# A nanobody against an Orbiliaceae serine hydrolase domain

Target, a serine hydrolase domain-containing protein from Orbiliaceae (possibly one domain of it): MFSDDDEYLAYYDPYNAQSMLTALHQLEKYIEEEGPFDGFLGFSHGCALTSTLLLGRASEKSRVPWQNPFKCAIFLAAGGPLDWEALHNNKLIWLDKSYNRSMINIPTAHIWAMNDKWGPSMSAVLEQICAPQARHGIVHNEGHTVPGRRSPEVLRGAIKAIRRTLQEVDTIAS

Starting nanobody (VHH): QVQLVESGGGLVQPGRSLRLSCAASGYDVIYYVMAWYRQAPGKQRELVASIWSTGFTDYADSVKGRFTISRDNGKNTVYLQMNSLKPEDTAVYYCNVRSSNYWGQGTQVTVSS

Co-folded model of the target and the binder:
Amino acid sequence: MFSDDDEYLAYYDPYNAQSMLTALHQLEKYIEEEGPFDGFLGFSHGCALTSTLLLGRASEKSRVPWQNPFKCAIFLAAGGPLDWEALHNNKLIWLDKSYNRSMINIPTAHIWAMNDKWGPSMSAVLEQICAPQARHGIVHNEGHTVPGRRSPEVLRGAIKAIRRTLQEVDTIAS
Amino acid sequence: QVQLVESGGGLVQPGRSLRLSCAASGYDVIYYVMAWYRQAPGKQRELVASIWSTGFTDYADSVKGRFTISRDNGKNTVYLQMNSLKPEDTAVYYCNVRSSNYWGQGTQVTVSS
């Protein structure tokens, strides 16, 4: 089940590691108390927080069997994940293109713009850490927004990516 | 292989303190919610304290103000500092990784005059 609470988490201070940790705690607690969920749908900063939490749990250093709290994820205009260990040492380090490990294995949809004023590199990094065989996406030119107002083709492409992602949830058990 | 090893239990008089340790191996504690539970004879296991992956903590009402959960990330170890111990704190104390159901073997705490 998708939740509007992800929009509340977008009011953190991206220059303050403790603000980020507080927002991550609120998210972690919400997932523990209200989950599991069928999917995640997020925009911008909500994607950054969620991917940071998911990537931390999927770290190479951890071999605890874990259940992703989401069966799929839809990332719109996504901010990128932070380095979890750096964050716990009060340092804000966003992952970049040099991070080349695929760590998020649920079906994902990635809808973002090359002309996003936040820089498309964060969305691209998030896409890169998601399993290539289970991700779908569209790159558009409508800026930092949920797209489709200016182009029916972009809207159809975004919907197709989302529908493909949802269909793959039904087949993940294999 | 994930392992949790509790230590620090013992027999103490009321009003004294103990510090329990949970040494974790096979994973990094900063990525998970770590918890202490306790089980007294004939009772259900109950949550005592949690330390979230973010470092935030919470406590059962019966121990709030007396017990402190903490972790040392460099030693990959979670602690439970138990002050002002009471006979009703007598139990086997277990360390747990919440998301995975991994449990330690437990350490006995007995508070008796």
């Amino acid at each position: 089940m998708f939740s509007d609470d992800d929009e509340y988490l977008a009011y953190y201070d991206p220059y303050n590691a403790q603000s980020m940790l507080t927002a991550l705690h609120q998210l972690e607690k919400y997932i523990e108390e209200e989950g599991p969920f069928d999917g995640f749908l997020g925009f911008s900063h909500g994607c950054a927080l969620t991917s940071t939490l998911l990537l931390g749990r999927a770290s190479e250093k951890s071999r605890v069997p874990w259940q992703n709290p989401f069966k799929c994820a839809i990332f719109l205009a996504a901010g990128g994940p932070l380095d979890w260990e750096a964050l716990h040492n009060n340092k804000l380090i966003w992952l970049d293109k040099s991070y080349n490990r695929s760590m998020i294995n649920i079906p994902t949809a990635h809808i973002w713009a090359m002309n996003d004023k936040w820089g498309p590199s964060m969305s691209a990094v998030l896409e890169q850490i998601c399993a290539p065989q289970a991700r779908h996406g569209i790159v558009h030119n409508e800026g930092h927004t949920v797209p489709g107002r200016r182009s029916p083709e972009v809207l159809r492409g975004a919907i197709k990516a989302i529908r493909r992602t949802l269909q793959e949830v039904d087949t993940i058990a294999s | 292989q994930v392992q949790l090893v509790e230590s620090g239990g013992g027999l103490v008089q009321p009003g004294r303190s103990l510090r329990l340790s949970c040494a974790a191996s096979g994973y990094d504690v900063i990525y998970y919610v770590m918890a202490w539970y306790r089980q007294a004879p004939g009772k259900q296991r109950e949550l005592v304290a949690s330390i979230w992956s973010t470092g935030f903590t919470d406590y059962a009402d019966s121990v709030k103000g007396r017990f402190t959960i903490s972790r040392d990330n460099g030693k990959n170890t979670v602690y439970l500092q138990m002050n002002s111990l009471k006979p009703e704190d007598t139990a086997v104390y277990y360390c747990n990784v919440r998301s995975s159901n991994y449990w330690g073997q437990g350490t006995q705490v007995t508070v008796s005059s």

The site includes a target helix carrying L21, T22, L24, H25, E28, K29 and E32, and a helical patch with W84, E85 and H88. Beside these, G56, R57 and S59 lead into a loop bearing E60, S62, V64 and W66. The binder's CDR2 starts against the first helix, while CDR1 reaches across to the patch and the loop.

Every effect comes from comparing predicted complexes, so structures and outcomes alike are computed, not measured. Numbering is sequential along each chain, not by an antibody scheme. Mutations are always in the binder, and each variant is built on and compared with the incumbent, the best design so far.

## CDR2 on the helix, and the neighbouring loops

The first mutation is W52T, in CDR2, where the tryptophan lies across target H25, E28, K29 and E32. The resulting binder is predicted to be looser than the incumbent. The model cannot place it confidently, so its contacts are unknown. A short threonine probably cannot cover the two helical turns that the ring spans.

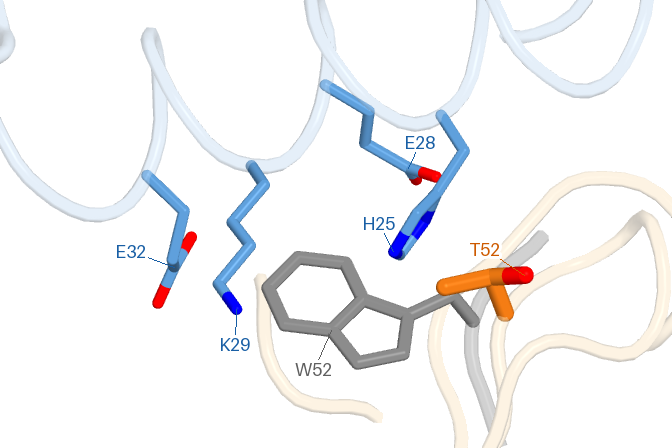
W52T laid onto the earlier pose near target H25, E28, K29 and E32, with the old side chain gray, the new one orange and target residues blue. Throughout, dashed lines are the polar contacts of just the one model drawn; a bond that most other predictions lack is treated as absent in the text.

The next variant combines W52T with Y27M and I30D in CDR1 and S99H in CDR3. Besides W52's helix contacts, Y27 touches target V64, I30 packs against target W84 and hydrogen-bonds to it through the backbone, and S99 has no stable partner. After these mutations, the binder is expected to lose affinity. Again no reliable pose emerges. W52T is unfavorable alone, so the other three cannot be judged, and the starting design stays.

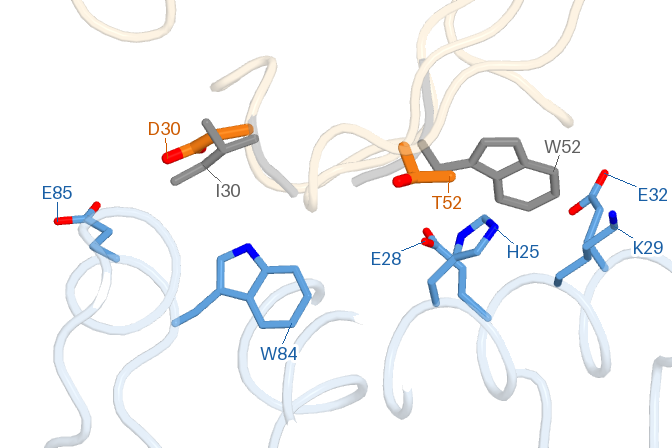
W52T and I30D laid onto the earlier pose, with target H25, E28, K29, E32, W84 and E85.

## CDR1 and CDR2 across the site

Y32F removes the hydroxyl from a CDR1 tyrosine that rests on target R57, S62 and V64 and hydrogen-bonds to S62. Predicted effect on affinity: beneficial. F32 loses the hydrogen bond but keeps all three neighbours and adds target W66, while binder I30 gains target H88. A less polar ring may settle better beside V64 and W66. This variant becomes the incumbent.

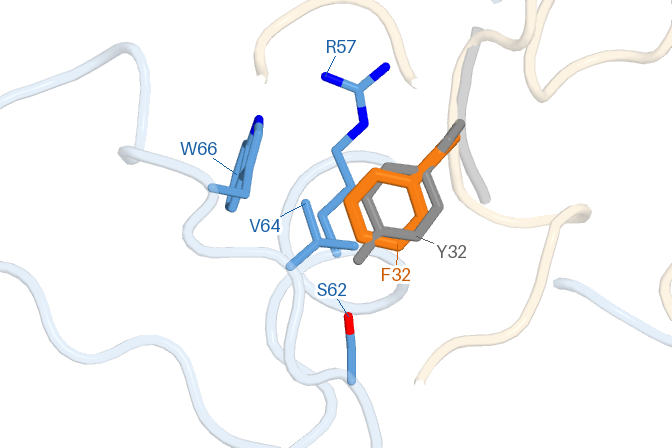
Y32F with target R57, S62, V64 and W66.

Next is F56S, in CDR2, where the phenylalanine covers target L21, T22 and H25. The resulting binder is predicted to be far looser than the incumbent, and its placement is uncertain. Serine is small and polar, so it would likely leave this partly hydrophobic stretch of helix uncovered.

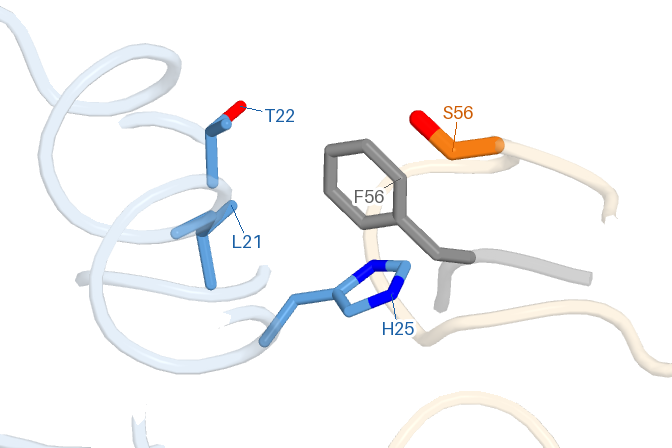
F56S with target L21, T22 and H25.

Y31L replaces a CDR1 tyrosine that packs against target G56 and W84, hydrogen-bonds to target R101 and makes a backbone hydrogen bond with target R57. After this mutation, the binder is expected to show a large loss in affinity. No dependable pose is found. Leucine lacks both the flat ring and the hydroxyl, and either loss could matter.

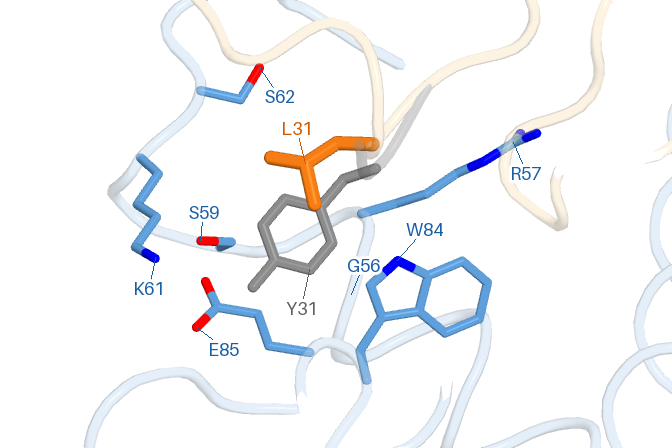
Y31L with target residues including G56, R57, S59, W84 and E85.

S53Y enlarges a CDR2 serine that hydrogen-bonds to target E28, makes backbone hydrogen bonds with E28 and H88, and touches W84. Predicted effect on affinity: strongly detrimental. The model settles on no clear arrangement. Serine appears to fit a tight junction between helix and patch, where tyrosine would crowd its neighbours and carry the hydroxyl away from E28.

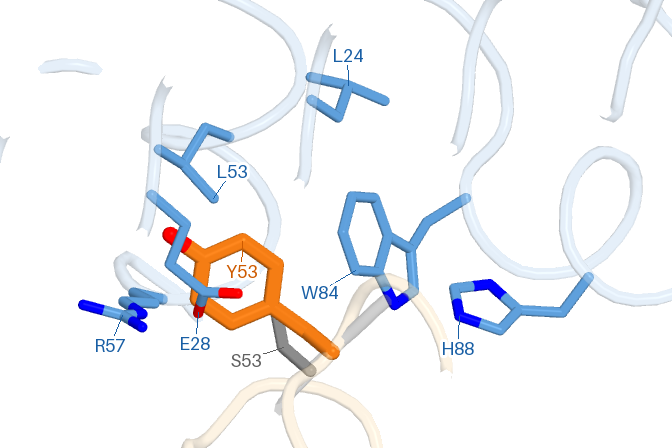
S53Y laid onto the earlier pose, with target residues including L24, E28, R57, W84 and H88.

V33D puts a charge in CDR1 where valine leans on target E28. The resulting binder is predicted to be far looser than the incumbent. Without a trustworthy pose the cause is an inference, but a carboxylate here would probably repel E28 and be costly to shield from water.

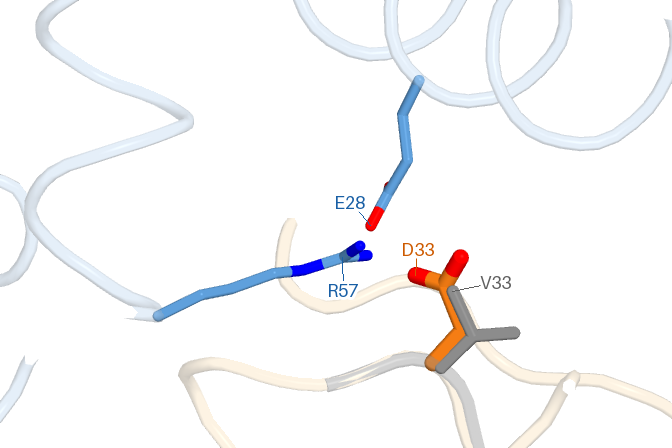
V33D laid onto the earlier pose, with target E28 and R57.

F32L replaces the ring that contacts target R57, S62, V64 and W66. After this mutation, the binder is expected to roughly match the incumbent in affinity. L32 has no consistent partner, and three other binder contacts disappear: V2 with target R63, Y31's backbone bond with R57, and S53 with W84. The contacts do not explain why these losses cost so little. F32 stays.

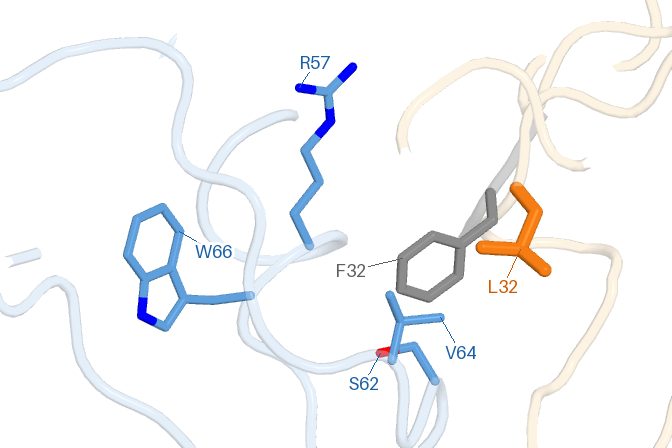
F32L with target R57, S62, V64 and W66.

## All three CDRs

This variant combines I30R and M34T in CDR1, W52Y in CDR2 and Y102N in CDR3. In the incumbent, I30 touches target W84 and H88, with a backbone hydrogen bond to W84, and M34 has no regular contact. W52 spans target H25, E28, K29 and E32, and Y102 rests on target V64 and P65. Predicted effect on affinity: beneficial.

Y52 keeps H25, E28 and K29, R30 only grazes E85, and neither T34 nor N102 holds a contact. Binder V2 trades target R63 for W66, V33 gains E32, Y27 loses S62, and binder D58 comes near the like-charged target E33. Tyrosine may preserve the aromatic cover that threonine could not, and arginine may suit the acidic surroundings, but no single mutation can be credited. All four are carried into the new incumbent.

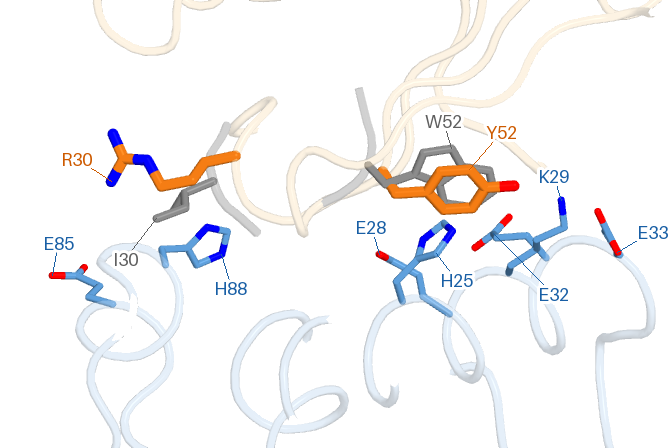
W52Y and I30R with target H25, E28, K29, E32, E33, E85 and H88.

## Position 33 and the helix glutamates

V33A shortens the valine, which now touches both target E28 and E32. The resulting binder is predicted to be about as tight as the incumbent. A33 keeps E32 but not E28, and binder V2 loses target W66. The full bulk of valine seems unnecessary, though nothing is gained by trimming it.

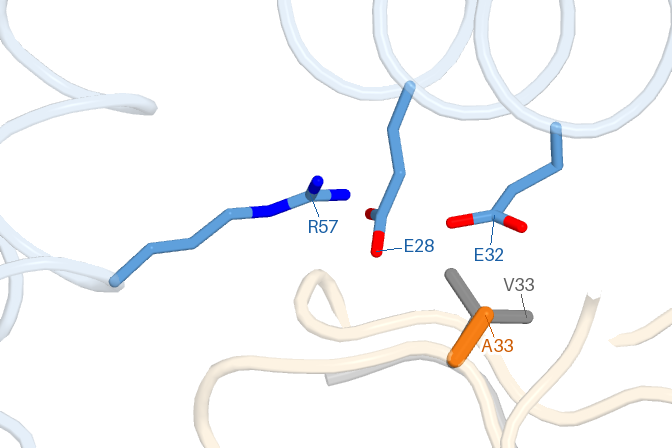
V33A with target E28, E32 and R57.

V33I instead adds a carbon to the same valine beside E28 and E32. After this mutation, the binder is expected to show roughly equal affinity. I33 keeps both contacts, and binder R98 forms a salt bridge with E32 that brings no clear net benefit. The position appears to accept a modest range of nonpolar sizes. V33 stays.

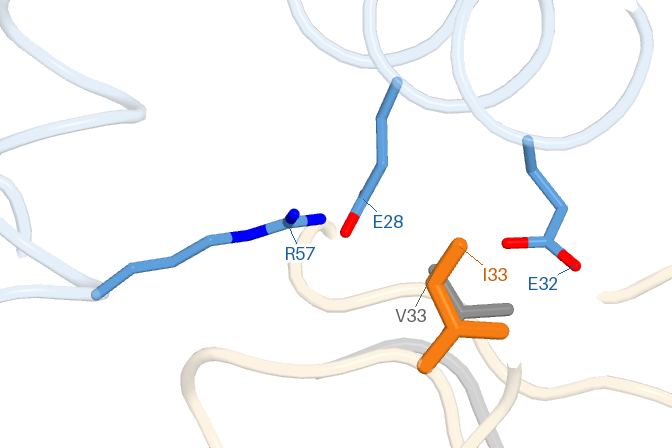
V33I with target E28, E32 and R57.

V33S offers the same two glutamates a hydroxyl in place of valine's methyl groups. Predicted effect on affinity: detrimental. S33 hydrogen-bonds to E28 but no longer packs against either glutamate, and binder V97 loses target W66. Since alanine is tolerated, polarity is a likelier cause than size: the new bond may not repay the cost of stripping water from the hydroxyl.

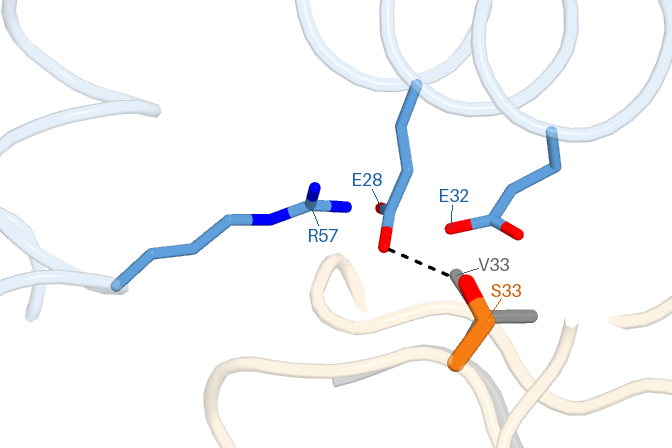
V33S with target E28, E32 and R57.

## CDR1 between the loop and the W84 patch

F32L returns on the current background, where the ring contacts target R57, E60, V64 and W66. The resulting binder is predicted to be about as tight as the incumbent. L32 keeps only E60, while binder Y31 picks up target S59. Parity on both backgrounds suggests that nonpolar character matters more here than the ring itself. F32 is retained.

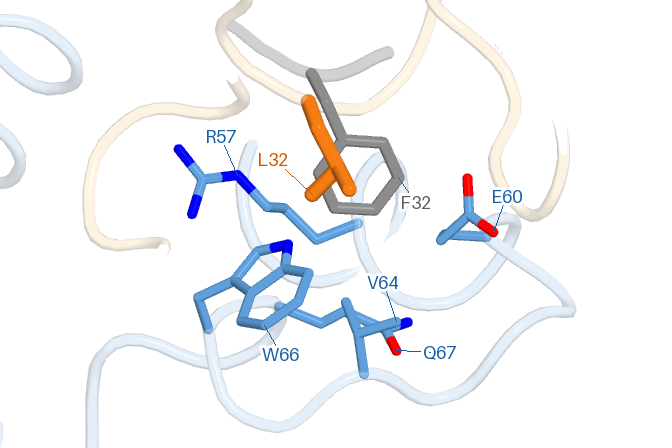
F32L with target R57, E60, V64, W66 and Q67.

Y27H changes a CDR1 tyrosine whose only target partner is V64. After this mutation, the binder is expected to show a large gain in affinity. H27 lies against target W66 instead, and binder Y31 gains target S59. The smaller ring may pair well with the tryptophan and let CDR1 sit closer, although these modest contact changes do not fully explain the size of the effect. This variant becomes the incumbent.

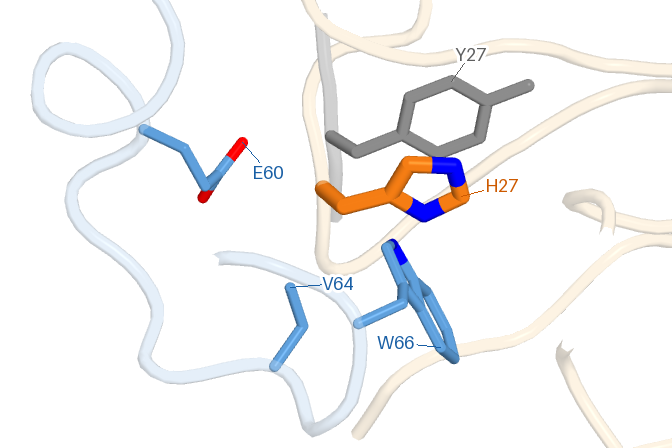
Y27H with target E60, V64 and W66.

R30N shortens a CDR1 arginine that, in this incumbent, lies against target W84. Predicted effect on affinity: strongly detrimental. N30 makes no lasting target contact. Both isoleucine and arginine can reach W84 with their hydrocarbon portions, which the short, polar asparagine probably cannot. Losing a positive charge near target E85 may add to the cost. R30 stays.

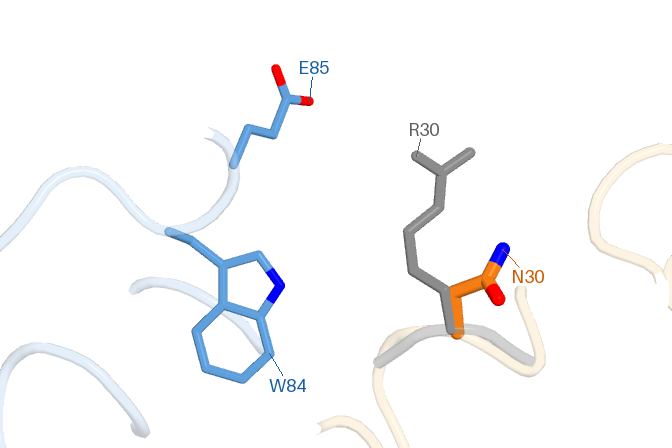
R30N with target W84 and E85.

## The complex as a whole

The best design carries Y27H, I30R, Y32F, M34T, W52Y and Y102N. It has a confidently modelled interface and is predicted to bind far better than the starting nanobody.

Final sequence: QVQLVESGGGLVQPGRSLRLSCAASGHDVRYFVTAWYRQAPGKQRELVASIYSTGFTDYADSVKGRFTISRDNGKNTVYLQMNSLKPEDTAVYYCNVRSSNNWGQGTQVTVSS

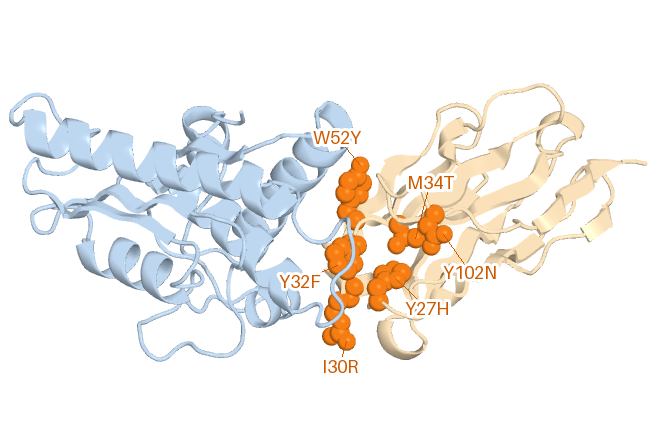
The whole final complex, with the target pale blue, the binder pale orange and side chains that differ from the start as orange spheres.

## What this target wants

On the target helix from L21 to E32, the predictions favor aromatic cover from binder positions 52 and 56: tyrosine or tryptophan at 52, phenylalanine at 56. Between them, a small serine at 53 hydrogen-bonds to target E28. Binder position 33 does best with a nonpolar side chain, whether alanine, valine or isoleucine, even though it faces glutamates.

At target W84 and E85, the predictions favor tyrosine at binder position 31 and a side chain at 30 that can lie against the tryptophan, as arginine does. At the target loop around W66, they favor histidine at binder position 27 and a nonpolar residue at 32, either phenylalanine or leucine.

The modelled results argue against small polar residues at binder positions 30, 52 and 56, leucine at 31, a bulky ring at 53, and aspartate or serine at 33.